# Side-chain swaps in a minibinder against a Bacillota cAMP-binding domain

The target is a cAMP-binding domain from Bacillota, of the kind found in CRP and in regulatory subunits of cAMP-dependent protein kinases.

Target sequence: MNLLKGLEKEYYIEKYTIQSLFSFDISPFVQVFQFEKGNFIIQEGSAPEYLFYMVEGKAKLYVSHKNGKVSLINFLTPPIFMGEIELLNEEKYSKSIQTSSKCICLGIAIEKCKEKLLADAHFLKYLCIFLSNKSTAHSTKYTKHQAYPLENKLAEFILLSSHEDIYREKHTEISEYFGVSYRHLLHTFAQLSEAGMIEKIKMSYKILDREKLQALADEIK

Starting minibinder, 64 residues: SRKNTPEGKAFMALLRKARRRAARNGGRWDAPDVLATLAEIRAFRRANGITWDEQDAFIKEVEQ

This is the structural model for those sequences.
Amino acid sequence: MNLLKGLEKEYYIEKYTIQSLFSFDISPFVQVFQFEKGNFIIQEGSAPEYLFYMVEGKAKLYVSHKNGKVSLINFLTPPIFMGEIELLNEEKYSKSIQTSSKCICLGIAIEKCKEKLLADAHFLKYLCIFLSNKSTAHSTKYTKHQAYPLENKLAEFILLSSHEDIYREKHTEISEYFGVSYRHLLHTFAQLSEAGMIEKIKMSYKILDREKLQALADEIK
Amino acid sequence: SRKNTPEGKAFMALLRKARRRAARNGGRWDAPDVLATLAEIRAFRRANGITWDEQDAFIKEVEQ
């Protein structure tokens, strides 16, 4: 995690201005952070010093279970708040958030402006809209997991999560994400490969036929 | 590249001006003269159609 300064800080502040979200001057409380791939923005059990607002990059949300297992719960893409749970609930902590790419986050220093944040109806309205959209998106994801075969969901996921036609995710994480057995996941990847849509390359898959893969994804309503 | 155009050179001069003013203010970017220079940078960027990617590249050039 690197604190950005000078022209670089001011560039991100201007490009991704958040002042309009607040009824008071937020600028004294805002820092800009760069996270490298694999960094933790929030670690489970930690009290974050900042309300983070990710404006560039990708991250993953994990939950730890009492049995020592770690489950991938969701993928996070900008714009997104992180640490809002701790702002709203002093006794609750977010689950772990780990970057899956380089990320840029605006950080609002909670200790310096918490009372102003919680008294700002304009900010709280925006935060309520954000939480409403997050809840709706979670419900939509849940119903897709119940309603569609794995091949359709996996095709959609490969298209959304690939970079330059390369898909590189851990099968153990993705089997947990979809709530399917590891064996079922492997079988489904094999089916997509046999159909000529993707090709296994070491620890990754290359998209061979984006149109066929998209056609499977588009069967999801 | 716009680096060698009159507009690019003028934009980089504004970026350097902001850095010099911030340095003279003990590294504070909220000083009135720094804020005025940042406003000039915004106005220039808009008036000349400088993209965010171009501004990022100019910043990297200035900070070499």
């Amino acid at each position: 995690m690197n604190l950005l300064k000078g022209l670089e800080k001011e560039y991100y502040i201007e490009k991704y201005t958040i002042q309009s979200l607040f009824s008071f001057d937020i600028s004294p409380f805002v820092q800009v952070f760069q996270f490298e791939k694999g960094n933790f923005i929030i670690q489970e059990g930690s009290a974050p010093e900042y309300l983070f607002y990710m404006v560039e990059g990708k991250a993953k949300l994990y939950v730890s279970h009492k049995n020592g297992k770690v489950s991938l719960i969701n993928f996070l893409t900008p714009p997104i708040f992180m640490g809002e749970i701790e702002l709203l609930n002093e006794e609750k902590y977010s689950k772990s958030i780990q970057t899956s790419s380089k990320c840029i986050c605006l950080g609002i220093a909670i200790e310096k402006c918490k009372e102003k944040l919680l008294a700002d109806a304009h900010f709280l309205k925006y935060l309520c809209i954000f939480l409403s959209n997050k809840s709706t998106a979670h419900s939509t994801k849940y119903t897709k997991h119940q309603a569609y075969p794995l091949e359709n969901k996996l095709a959609e996921f490969i298209l959304l999560s690939s970079h330059e036609d390369i898909y590189r995710e851990k099968h153990t994480e993705i089997s947990e994400y979809f709530g399917v057995s590891y064996r079922h996941l492997l079988h489904t990847f094999a089916q997509l490969s046999e159909a000529g849509m993707i090709e296994k390359i070491k620890m990754s898959y290359k998209i061979l036929d984006r149109e066929k893969l998209q056609a499977l994804a588009d069967e999801i309503k | 590249s716009r680096k060698n155009t009159p507009e690019g050179k003028a934009f980089m001069a504004l970026l350097r001006k902001a850095r010099r003013r911030a340095a003279r203010n003990g590294g504070r970017w909220d000083a009135p003269d720094v804020l005025a220079t940042l406003a000039e940078i915004r106005a220039f960027r808009r008036a000349n159609g400088i993209t965010w990617d171009e501004q990022d590249a100019f910043i990297k050039e200035v900070e070499q």

Every structure and outcome here comes from computation, and none from an assay.

The site is a helix near the target's N-terminus, plus the loop residue G6. It offers nonpolar surface at L7 and Y11, beside charged E8, E10, E14 and K15.

At the start, the binder's helix 1 meets target L7 through L15 and R19, while its loop residue W29 covers target G6, L7 and E10. Helix 2 sets L38 against target E10 and pairs R42 and R45 with target E14. Helix 3 runs along target L7, Y11, E14 and K15. The baseline is always the best design so far, and all swaps are in the binder.

## 1. L35Q and Q55R

Let's talk about L35Q with Q55R: the pair hurts predicted binding badly. In the baseline, L35 in helix 2 has no consistent target contact, while Q55 in helix 3 rests on target Y11. The variant cannot be placed reliably, so contacts cannot show which swap is responsible. Neither is kept.

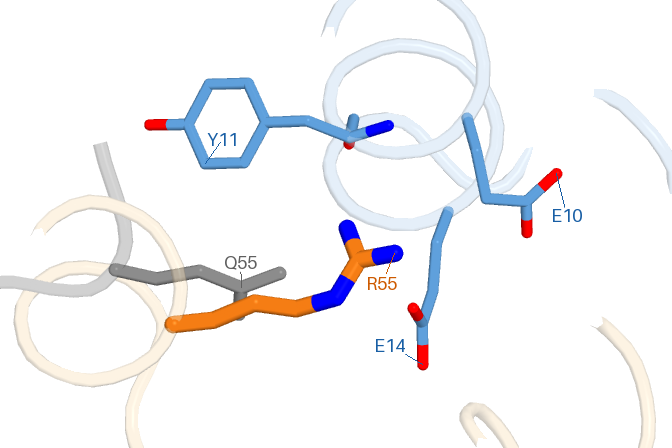
Q55R near target E10, Y11 and E14, with the old side chain gray, the new one orange and target residues blue. Here and below, any dashes link polar atoms that lie close in one sampled model; only those that persist from model to model count as bonds in the text.

## 2. R19I and E63V

Note: R19I with E63V is expected to leave the complex about as strong as before. In helix 1, I19 touches target L7 as arginine did, suggesting that this contact needs hydrocarbon more than charge. In helix 3, V63 gives up the glutamate's contact with the same leucine. The baseline stays.

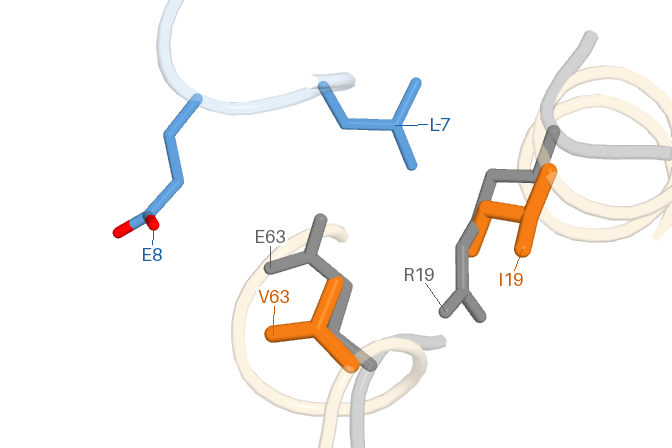
R19I and E63V beside target L7 and E8.

## 3. L15S and Q55L

For this binder, L15S with Q55L hinders predicted binding. The small, polar S15 only grazes target L7, whereas L55 maintains contact with target Y11. Elsewhere, binder R42 loses its salt bridge to target E14, and binder W52 its backbone hydrogen bond to target Y11. Thinner packing around L7 may loosen the wider interface, though neither swap is isolated. Both are dropped.

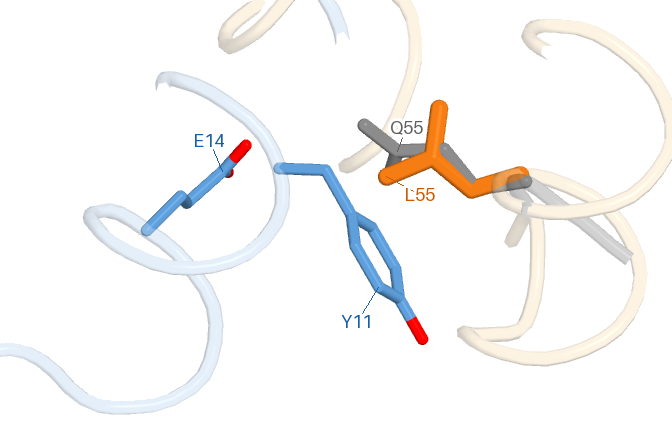
Q55L with target Y11 and E14.

## 4. R19K and R45V

Entry — R19K with R45V: a predicted regression from the baseline. K19 still lies against target L7, but V45 in helix 2 is short and uncharged, and the salt bridge to target E14 disappears. Binder R42 loses its bridge to E14 too. Leaving that carboxylate without either partner plausibly explains the decline, and the baseline stands.

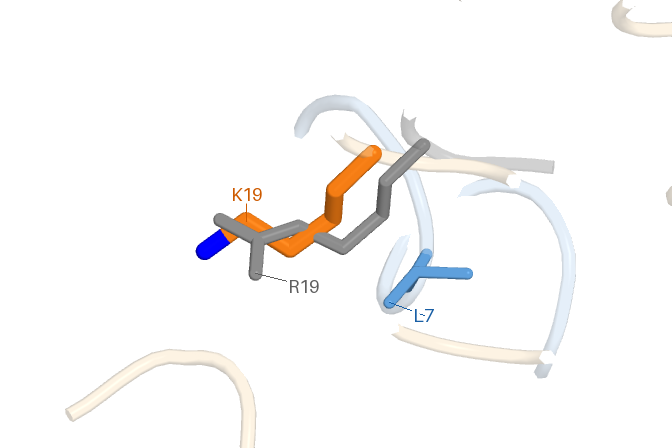
R19K next to target L7.

## 5. W29D and W52F

In this model, W29D with W52F appears to leave the binder far worse at binding. The baseline's tryptophans cover opposite ends of the site: W29 at target G6, L7 and E10, and W52, in helix 3, at target Y11, E14 and K15. Aspartate removes a broad ring and could repel E10, but no dependable arrangement emerges to check this. The pair is discarded.

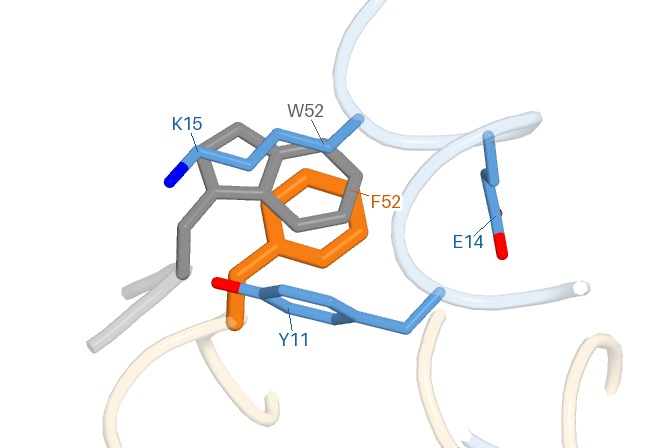
W52F with target Y11, E14 and K15.

## 6. L38E and V62I

The L38E, V62I variant is predicted to bind much more weakly than the baseline. Beforehand, L38 contacts target E10, and V62 in helix 3 just brushes target L7. The new position on the target is uncertain, but putting one glutamate against another is a likely cost. Neither swap carries forward.

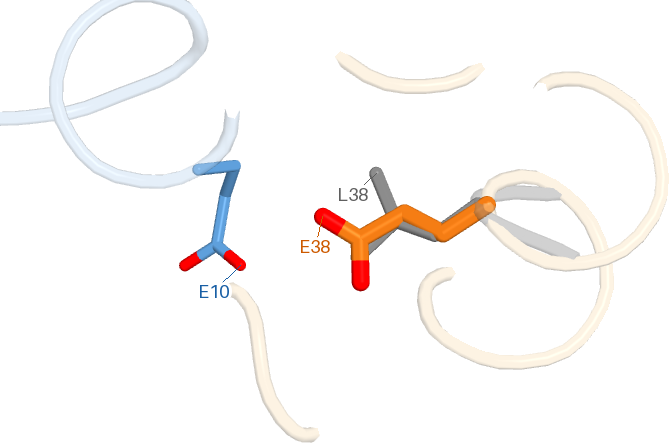
L38E near target E10, with the variant laid onto the baseline's pose.

## 7. R42N and W52I

Let's talk about R42N with W52I, which sharply reduces computed binding. Asparagine lacks the reach and charge that R42 offers target E14, and isoleucine lacks the flat face that W52 presents to target Y11, E14 and K15. Either loss could matter; the new contacts are unresolved. The baseline holds.

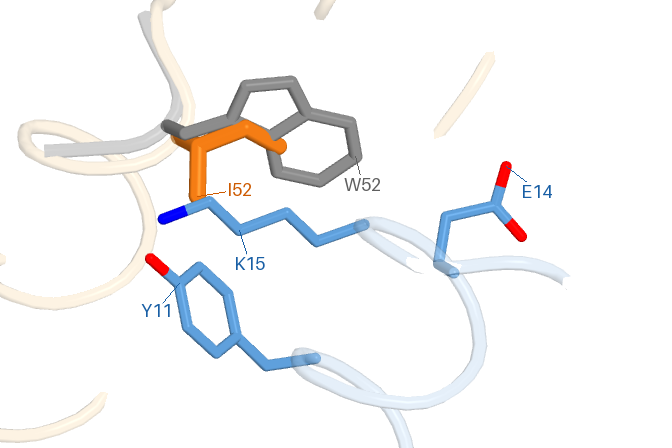
W52I near target Y11, E14 and K15, with the variant superimposed on the baseline's pose.

## 8. R19M and W52F

Note: R19M with W52F is expected to weaken the complex greatly. Methionine could in principle replace R19 against target L7, and phenylalanine retains a ring for target Y11. Yet the variant finds no convincing fit, and the old contacts do not explain so large a drop. The pair is set aside.

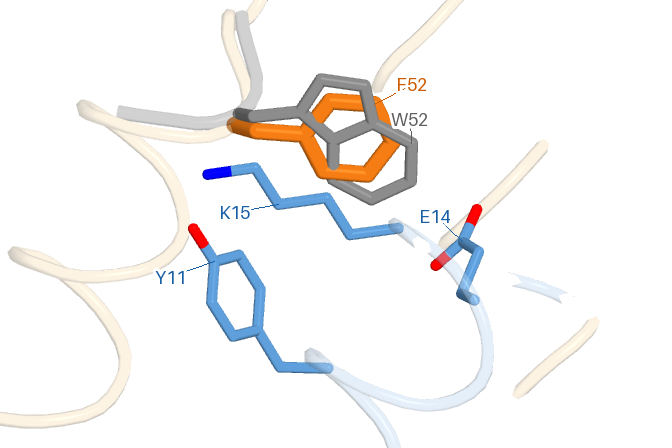
W52F alongside target Y11, E14 and K15.

## 9. L15A and E63D

For this binder, L15A with E63D severely hinders modelled binding. Both original residues touch target L7, and both replacements are shorter. They may leave that leucine poorly covered while keeping a negative charge near target E8, although the predicted geometry is too uncertain to say. The baseline is unchanged.

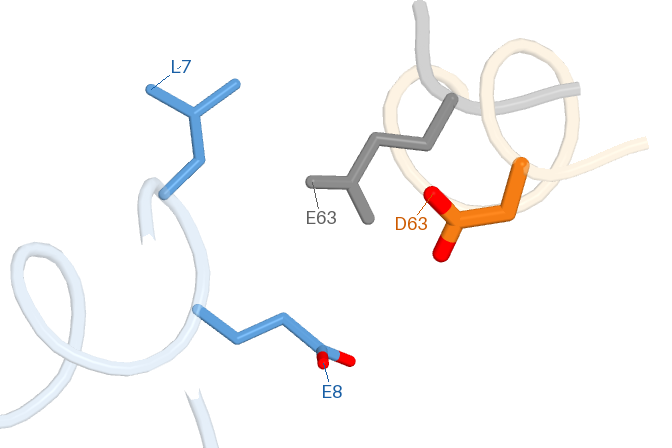
E63D with target L7 and E8.

## 10. W52F and E63K

Entry — W52F with E63K: a predicted improvement on the baseline. F52 preserves the backbone hydrogen bond to target Y11 and the packing against Y11, E14 and K15. K63 trades contact with target L7 for a salt bridge to target E8, while binder R42 loses its bridge to E14.

The charge reversal is a plausible source of the gain, though it is not tested alone. W52F also appears in designs 5 and 8, so how it fares seems to depend on the accompanying swap. Both swaps enter the new baseline.

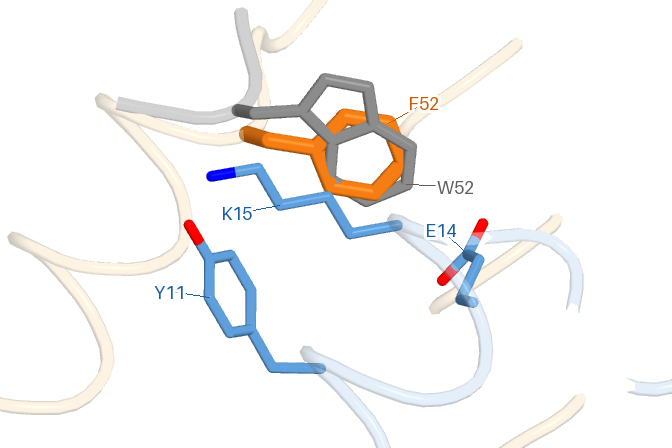
W52F beside target Y11, E14 and K15.

## 11. I41L and R42H

In this model, I41L with R42H appears to make binding far worse. In the baseline's helix 2, I41 scarcely reaches target L7, and R42 leans on target E14. Shorter, mostly neutral histidine may suit this acidic patch poorly, or leucine may disturb the binder's own packing. No trustworthy complex is available to separate these ideas, and both swaps are dropped.

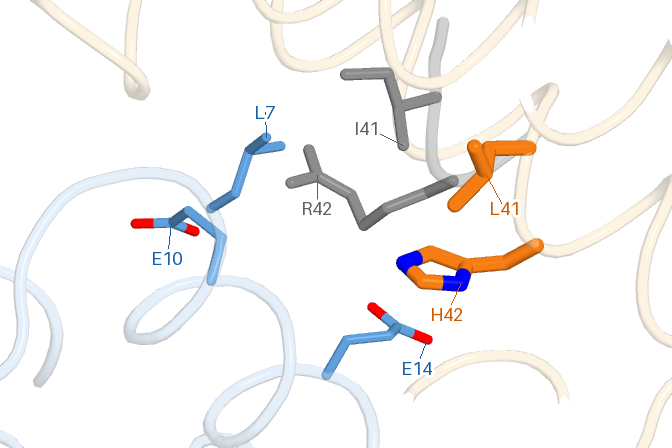
R42H and I41L with target L7, E10 and E14.

## 12. L38E and F52M

The L38E, F52M variant is a far weaker predicted binder than the baseline, with no settled placement. An acid again replaces the leucine against target E10, while flexible methionine replaces the ring against target Y11, E14 and K15. The echo of design 6 supports charge repulsion without proving it. The baseline stays.

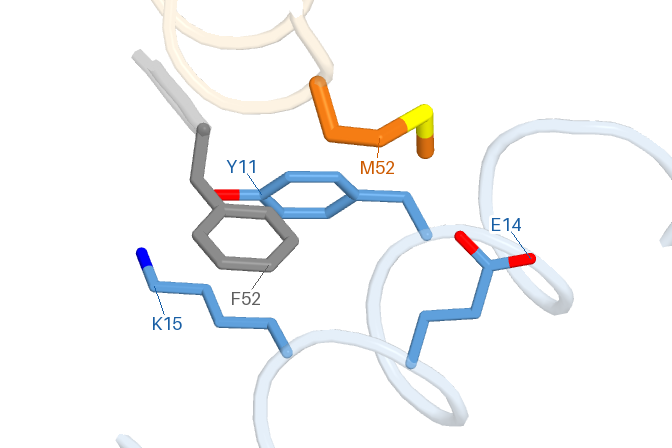
F52M near target Y11, E14 and K15.

## 13. L38F and R45Q

Let's talk about L38F with R45Q: predicted binding falls steeply. Phenylalanine may be too bulky for the space L38 fills beside target E10, and neutral glutamine cannot reproduce R45's salt bridge to target E14. These remain inferences, since the variant's contacts cannot be read reliably. Neither swap is kept.

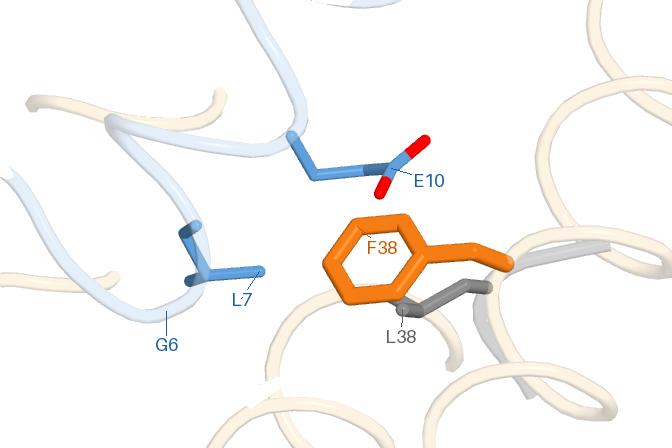
L38F with target G6, L7 and E10.

## 14. Q55W and D56F

Note: Q55W with D56F is expected to strengthen the complex. Both original helix 3 residues contact only target Y11. W55 now spans target E10, Y11 and E14, while F56 stays on Y11. The rings probably bury the tyrosine more fully, and removing an aspartate may also help near an acidic surface. Both swaps join the baseline.

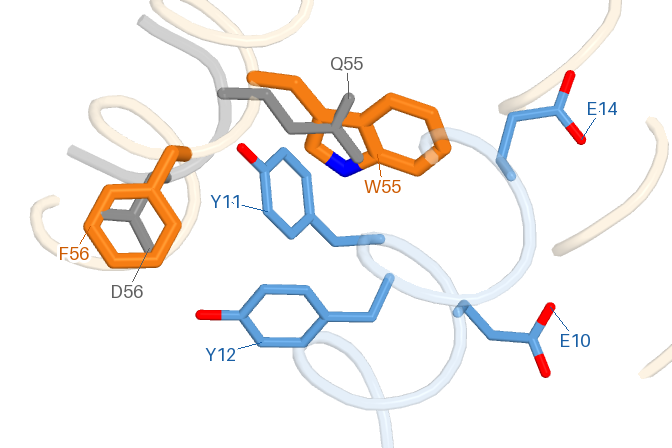
Q55W and D56F with target E10, Y11, Y12 and E14.

## 15. L15M and W29F

For this binder, L15M with W29F is roughly neutral for predicted binding. M15 retains the contact with target L7, and F29 covers target G6 and L7 as W29 does in the current baseline. Both positions seem to tolerate another sizeable nonpolar side chain. The baseline is retained.

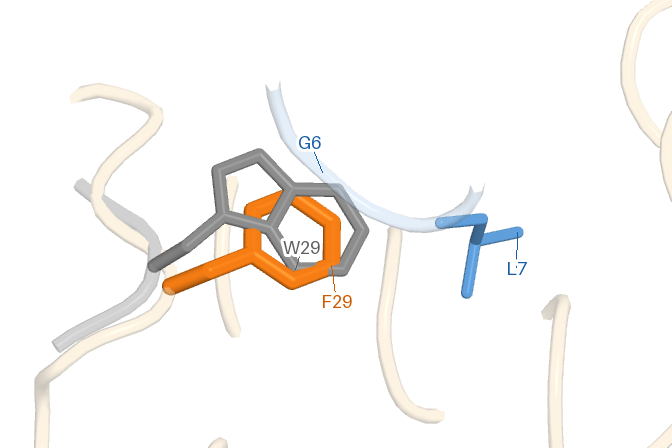
W29F beside target G6 and L7.

## The resulting binder

Design 14 is the best overall, carrying W52F, Q55W, D56F and E63K. Its predicted binding is far better than the starting design's, and its interface is modelled with confidence.

Final sequence: SRKNTPEGKAFMALLRKARRRAARNGGRWDAPDVLATLAEIRAFRRANGITFDEWFAFIKEVKQ

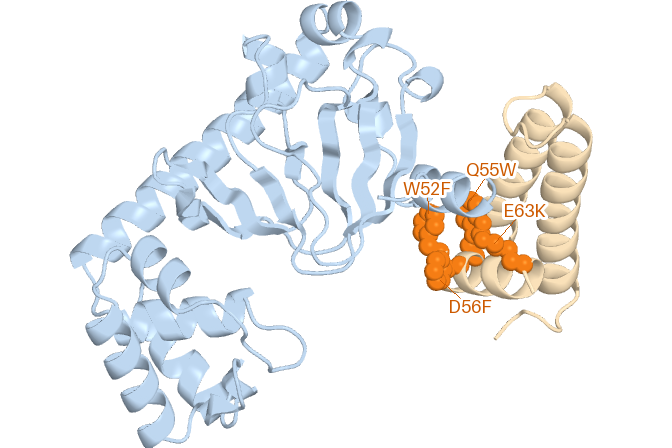
The whole final complex, with the target pale blue, the binder pale orange and side chains that differ from the start as orange spheres.

## What this target wants

Because the swaps come in pairs, single-position preferences are inferred. Around target Y11, the predictions favor an aromatic cluster of binder F52, W55 and F56, supported by I59. Around target L7, they favor substantial hydrocarbon surface: leucine or methionine at binder position 15 and an aromatic ring at 29. Arginine or isoleucine serves at 19, though the lysine and methionine designs fare worse.

For the target's glutamates, the predictions favor long, positive partners. In the final model, binder K63 pairs with target E8, R42 with target E10, and R45 and R46 with target E14. Binder L38 adds uncharged packing against E10.

The changes to avoid in the binder, going by these predictions, are small residues at 15, acids at 29 or 38, extra bulk at 38, a nonaromatic residue at 52, and loss of arginine at 42 or 45.